# Fitting a two-helix minibinder to ScpB

A greasy surface bordered by charges poses two chemical problems at once. A binder has to cover the nonpolar side chains closely enough to displace water, and it has to offer the neighboring charged groups either a partner or room to stay solvated. The site here is such a surface on ScpB, a subunit of the bacterial SMC-Scp complex, where leucines, isoleucines and phenylalanines lie among arginines, lysines and glutamates.

The target sequence: MRENESKTKVTQELFNERTISDESIVEALIAASPEPISEYKISRATGIDPQRITKIVDDLNRQYRNSGRSFEIRYIAGGYSFYVLPDFAPWLEELASRTSLHITRSMLEVLAIVAVKQPVTKKVIDKIRGVNSIGPLQQLLSERLITIKGRAKTPGRPFIYVTTKRFLKLFGLEKDSDIPKIEELKELFEEK

The starting minibinder, 64 residues long: MSKETRRQYFEEFIKLAYETLELALAGDLSEEERKKLKAEQDKKWAEMEKKLTKLYNESLKEEQ

All the structures and effects described here come from computation, and none from experiment. Each variant is compared with the parent sequence, meaning the best design up to that point. Residues numbered 64 or below belong to the binder, and those numbered 100 or above belong to the target.

## E49D/Q64H

The variant E49D/Q64H is predicted to bind far worse than the starting sequence, which remains the parent. E49, on helix 2, hydrogen bonds to the target's H102 and to the backbone of R105, while lying against T104 and R105. Q64, at the binder's tip, has no stable contact.

Aspartate keeps the charge but is one carbon shorter, so it may fall short of those partners. That is only an inference, since the variant cannot be placed reliably on the target and both edits arrive together.

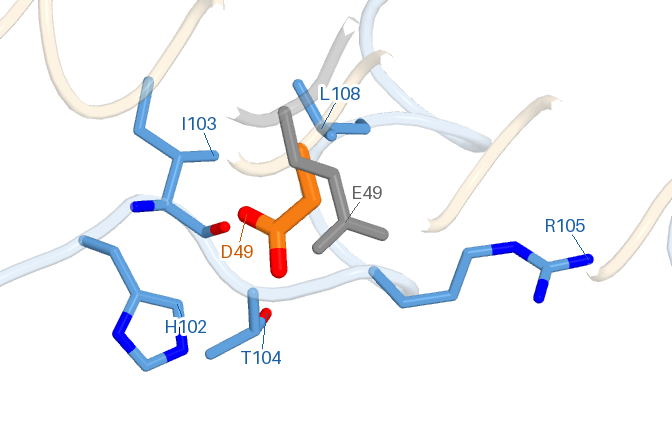
E49D beside the target's H102, T104 and R105, with the old side chain in gray, the new one in orange and target residues in blue. Here and below, any dashes link polar atoms that lie close in one sampled model; the discussion ignores those that don't recur across predictions.

## Y18F/S59F

With Y18F/S59F, the design is predicted to bind better, and both edits enter the parent sequence. On helix 2, the small, polar S59 only grazes the target's R166 and L170. F59 rests against both and adds K169. Arginine and lysine have long hydrocarbon stems beneath their charges, which make a reasonable seat for a ring.

On helix 1, Y18 lies against L185, K186 and F189, whereas F18, lacking the hydroxyl, sits against I182 and L185. Either edit could improve nonpolar burial, and this variant does not separate them.

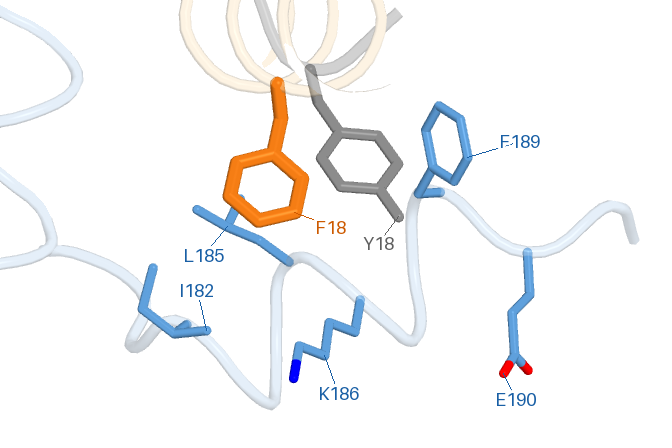
Y18F among the target's I182, L185, K186 and F189.

## F13K/L21I

F13K/L21I, a pair of helix 1 edits, is predicted to bind far worse and is dropped. F13 sits in a hydrophobic patch formed by the target's L108, L111, A112 and F171. K13 loses L108 and brings a positive charge among the others, with no acidic partner to repay the cost of shedding water.

Meanwhile, position 21 trades I113 for K117 and I128, and the binder's R7 loses its hold on F171 and L173. The lysine in a greasy patch is the likeliest cause of the decline.

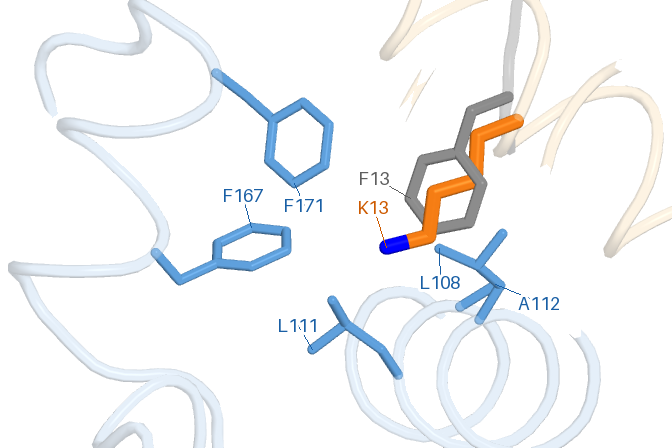
F13K with the target's L108, L111, A112 and F171.

## F13A/F59L

The edits F13A/F59L give a design that is predicted to bind worse, so the parent sequence stands. Alanine adds no charge, but its methyl group reaches only L108, giving up the ring's contacts with L111, A112 and F171.

L59 keeps the same target neighbors as F59, namely R166, K169 and L170. The contacts therefore point toward an underfilled space at position 13, although a cost from losing the ring at 59 cannot be excluded.

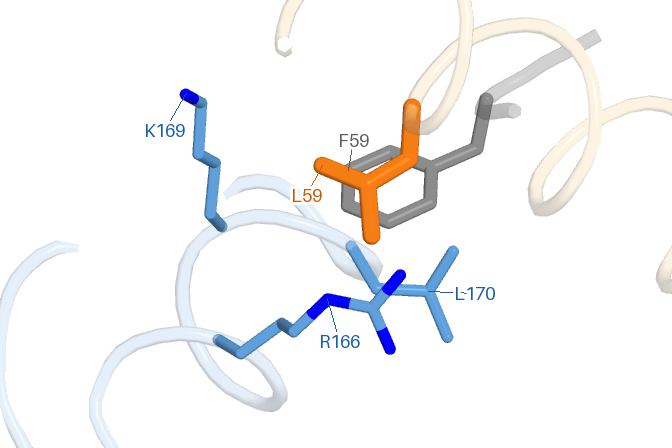
F59L next to the target's R166, K169 and L170.

## F10I/E49W

Combining F10I with E49W yields a variant predicted to bind far worse, and neither edit is kept. F10, on helix 1, spans the target's F167, F171, L173, I179 and P180. The shorter, branched isoleucine no longer reaches F167 or I179.

At position 49, tryptophan leans on R105 and L108 and hydrogen bonds to the backbone of I103. It gives up glutamate's bond to the R105 backbone, however, and removes a negative charge beside that arginine. Both edits plausibly contribute.

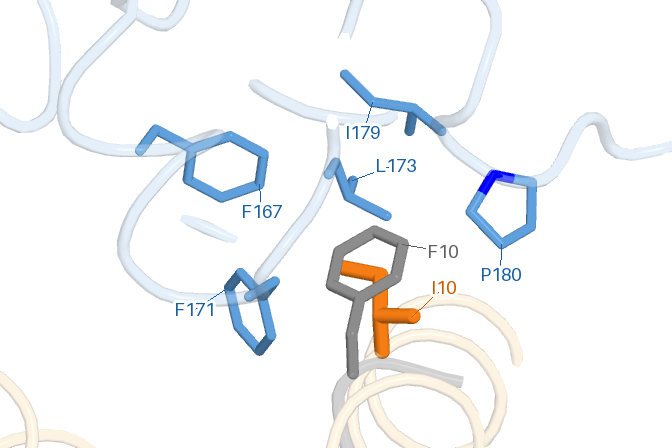
F10I with the target's F167, F171, L173, I179 and P180.

## R7W/Y56E

R7W/Y56E is predicted to bind far worse, leaving the parent sequence unchanged. In the parent, R7 on helix 1 hydrogen bonds to the target backbone at F171 and G172 and touches L173. Y56 on helix 2 nestles against I103, L145 and L170 while hydrogen bonding to E143 and R166.

The variant has no dependable modelled arrangement, so its contacts are unknown. A reasonable guess is that E56 both uncovers nonpolar surface and is repelled by the target's E143.

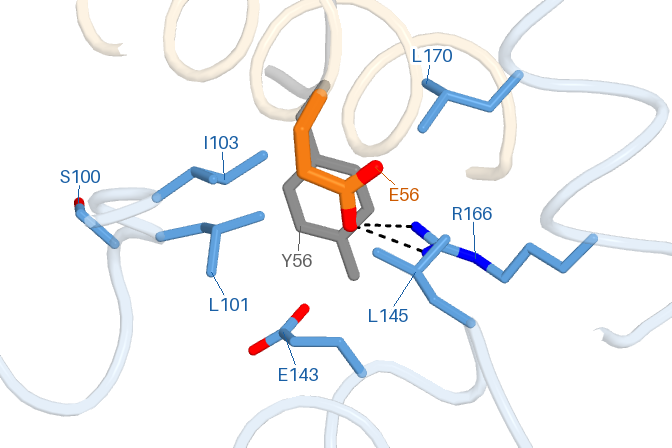
Y56E near the target's I103, E143, L145, R166 and L170.

## K3V/Y56F

For K3V/Y56F, predicted binding is about the same as the parent's, and the edits are not adopted. F56 cannot make tyrosine's hydrogen bonds to E143 and R166, but it stays against I103, E143, L145 and L170 and also meets L101. This suggests that the ring matters more than its hydroxyl.

Near the start of helix 1, V3 still touches G172 but gives up lysine's salt bridge with E174, at no evident net cost.

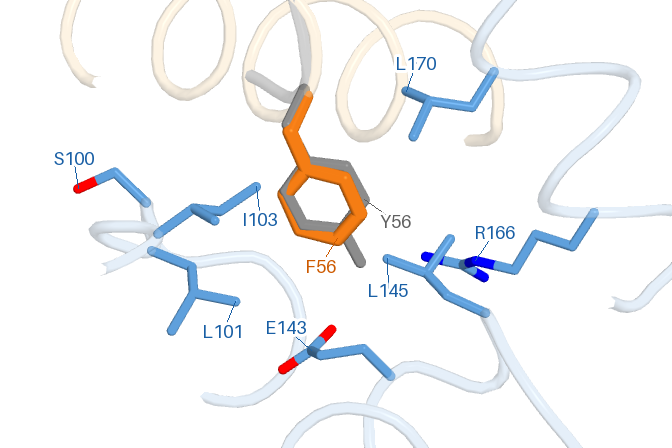
Y56F among the target's L101, I103, E143, L145 and L170.

## L21I/L25E

The variant L21I/L25E is predicted to bind better and becomes the parent sequence. Both edits lie toward the far end of helix 1. L25 has no lasting contact with the target, whereas E25 forms a salt bridge with K117. Position 21 shifts from I113 to K117, I128 and I182, so the two new side chains engage the same lysine and may work together.

Elsewhere on this helix, I14, K15 and A17 gain contacts with P180, F189 and A112, respectively, while K3 loses its salt bridge and R7 its backbone bond to F171. Since L21I also appears in F13K/L21I, this result strengthens the case against K13.

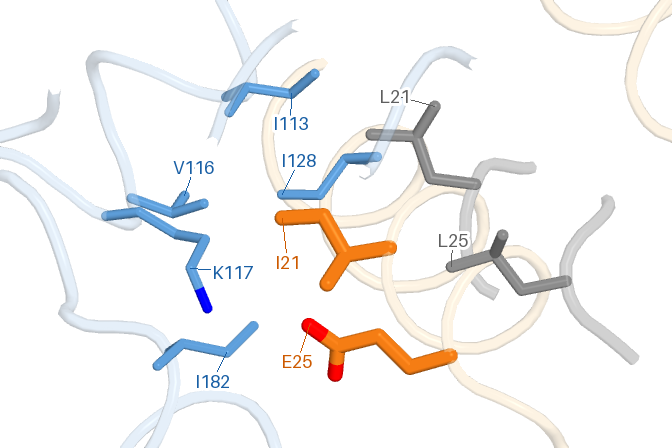
L21I/L25E with the target's I113, K117, I128 and I182.

## K3H/R7W

K3H/R7W leaves predicted binding essentially unchanged, and the parent sequence is retained. In this parent, K3 has no persistent target contact and R7 only brushes F171, G172 and L173. Neither H3 nor W7 engages the target steadily, so there seems to be little here to lose.

The tolerance of W7 points to Y56E as the main problem in R7W/Y56E, with the caveat that R7 is more engaged in that earlier parent.

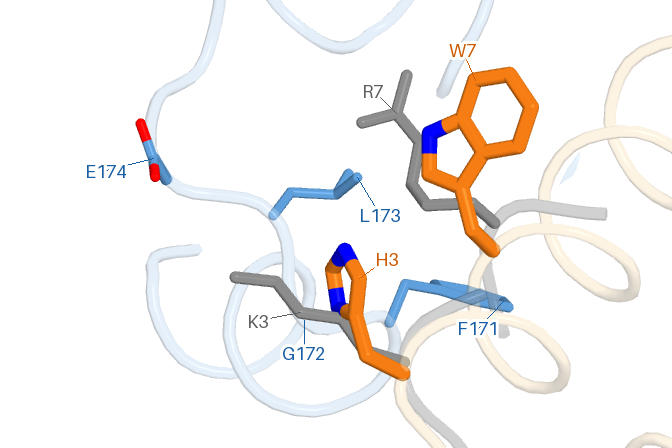
K3H/R7W and the target's F171, G172, L173 and E174.

## L55Y/F59Y

With L55Y/F59Y on helix 2, the design is predicted to bind worse, and both edits are discarded. L55 lies against the target's L170 and F171. Y55 stays on L170 and hydrogen bonds to its backbone but loses F171, as does the binder's nearby L52. Y59 keeps K169 and L170 while losing R166.

The new hydrogen bond apparently does not repay the lost packing, perhaps because it merely replaces a bond to water.

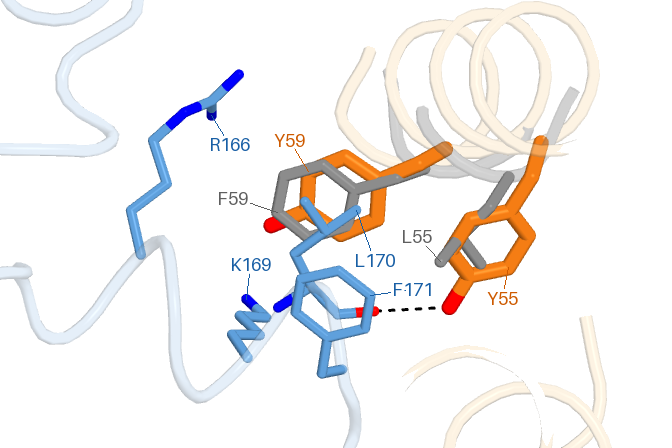
L55Y/F59Y beside the target's R166, K169, L170 and F171.

## I21L/F59A

I21L/F59A is predicted to bind worse and is not carried forward. Returning to leucine at 21 keeps I128 but gives up K117 and I182. Alanine at 59 only skims L170, where phenylalanine covers R166, K169 and L170.

Each edit removes contacts gained in an earlier improvement, so the cost may be shared. The binder's K3 regains its salt bridge with E174, which is not enough to compensate.

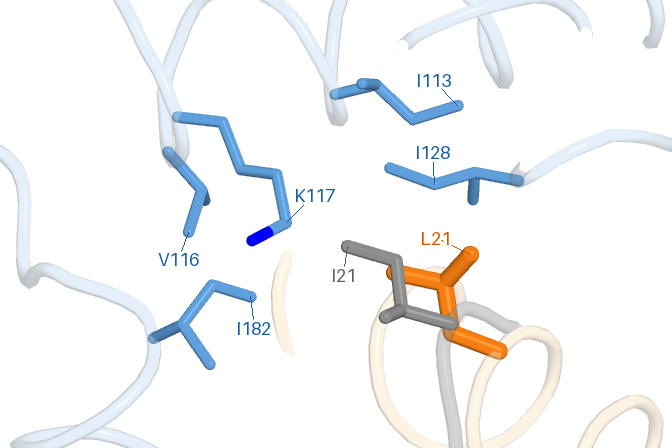
I21L near the target's K117, I128 and I182.

## F13W/Y56L

The pair F13W/Y56L is predicted to bind worse than the parent sequence, which stays in place. W13 keeps all of phenylalanine's target neighbors and adds a hydrogen bond to the L108 backbone. L56 holds on to L101, I103 and L170 but loses L145, E143 and R166, hydrogen bonds included.

Because phenylalanine appears acceptable at 56, the missing ring is a likelier explanation than the missing hydroxyl. Crowding by the larger W13 also remains possible.

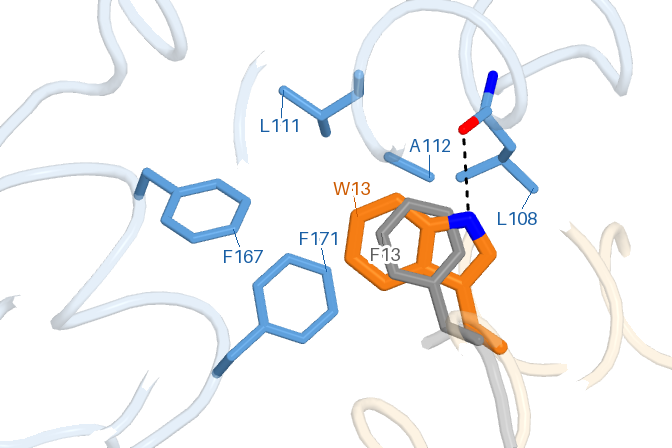
F13W among the target's L108, L111, A112, F167 and F171.

## I14L/Y56F

I14L/Y56F is predicted to bind about as well as the parent and does not replace it. On helix 1, L14 keeps isoleucine's contacts with P180 and L185 but lets go of V116.

F56 again gives up the hydrogen bonds, along with its contact with R166, while still covering L101, I103, E143, L145 and L170. Seeing Y56F tolerated with a different companion edit supports the idea that the ring does most of the work.

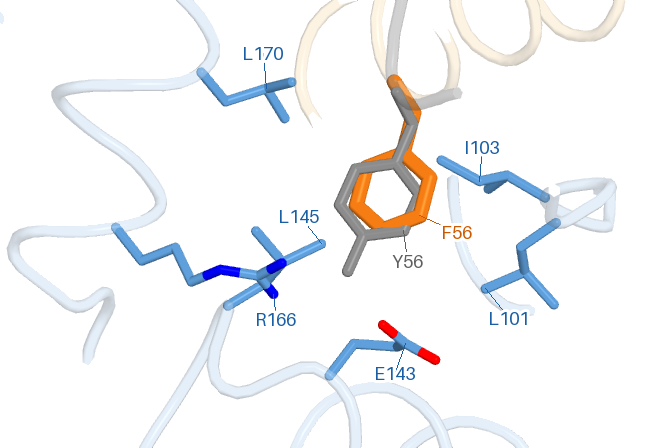
Y56F with the target's L101, I103, E143, L145, R166 and L170.

## F10V/W45Y

A design carrying F10V/W45Y is predicted to bind worse, so neither edit is retained. V10 touches only F171, losing F167, L173, I179 and P180. On helix 2, Y45 meets the same target residues as tryptophan: R105, L108 and E109.

The loss of reach at position 10 is the more visible cause. It echoes F10I, although neither of these smaller side chains is tested alone.

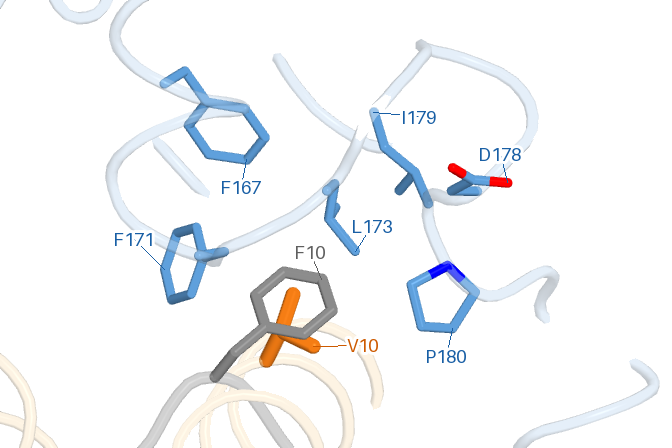
F10V beside the target's F167, F171, L173, I179 and P180.

## I14L/F18Y

I14L/F18Y makes no appreciable difference to predicted binding, and the parent sequence stands. L14 again loses V116 while keeping P180 and L185. Y18 retains the ring's contacts with I182, L185, K186 and F189 and adds a hydrogen bond to E190, without an evident net gain.

Either ring thus seems to suit position 18, which hints that S59F supplies more of the benefit in Y18F/S59F.

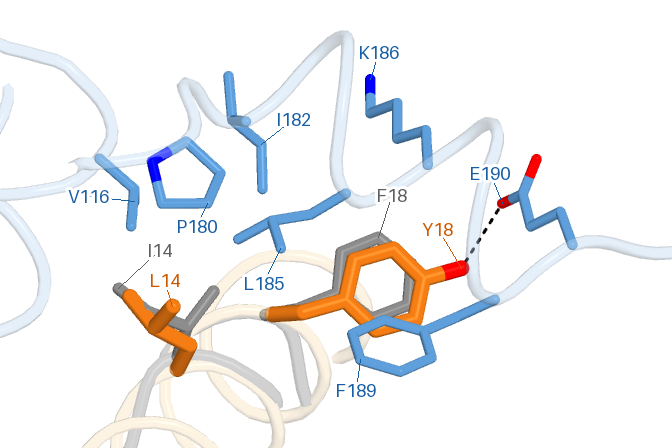
I14L/F18Y with the target's V116, P180, L185, F189 and E190.

## The final design: Y18F/L21I/L25E/S59F

The best design overall combines Y18F/S59F with L21I/L25E. It is predicted to bind far better than the starting minibinder, and its interface is modelled with confidence.

Its sequence: MSKETRRQYFEEFIKLAFETIELAEAGDLSEEERKKLKAEQDKKWAEMEKKLTKLYNEFLKEEQ

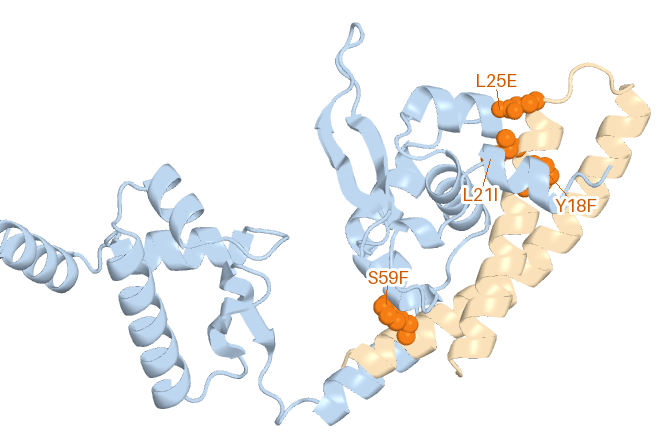
The whole final complex, with the target in pale blue, the binder in pale orange and the side chains that differ from the start as orange spheres.

## What ScpB wants from a binder

The predictions favor an aromatic core, though every lesson here rests on paired edits. On helix 1, F10 and F13 cover the target's F167 and F171 and the aliphatic residues around them. On helix 2, tyrosine or phenylalanine at 56 covers I103, L145 and L170, with L55 on L170 and F171, and F59 across R166, K169 and L170. Farther along helix 1, isoleucine or leucine suits 14, phenylalanine or tyrosine suits 18, and isoleucine appears preferable at 21.

Around that core, the favored designs place acids beside the target's basic residues: E25 by K117, and E49 by H102 and R105. The binder's D42 and E63 also pair with R105 and R166, although no variant tests them. Positions 3 and 7 appear permissive in the final design.

The predictions argue against putting a charge at 13 or 56, replacing the rings at 10, 13, 56 or 59 with smaller side chains, exchanging E49 for aspartate or tryptophan, and placing tyrosines at both 55 and 59. An added hydrogen bond is not expected to make up for lost nonpolar contact on this surface.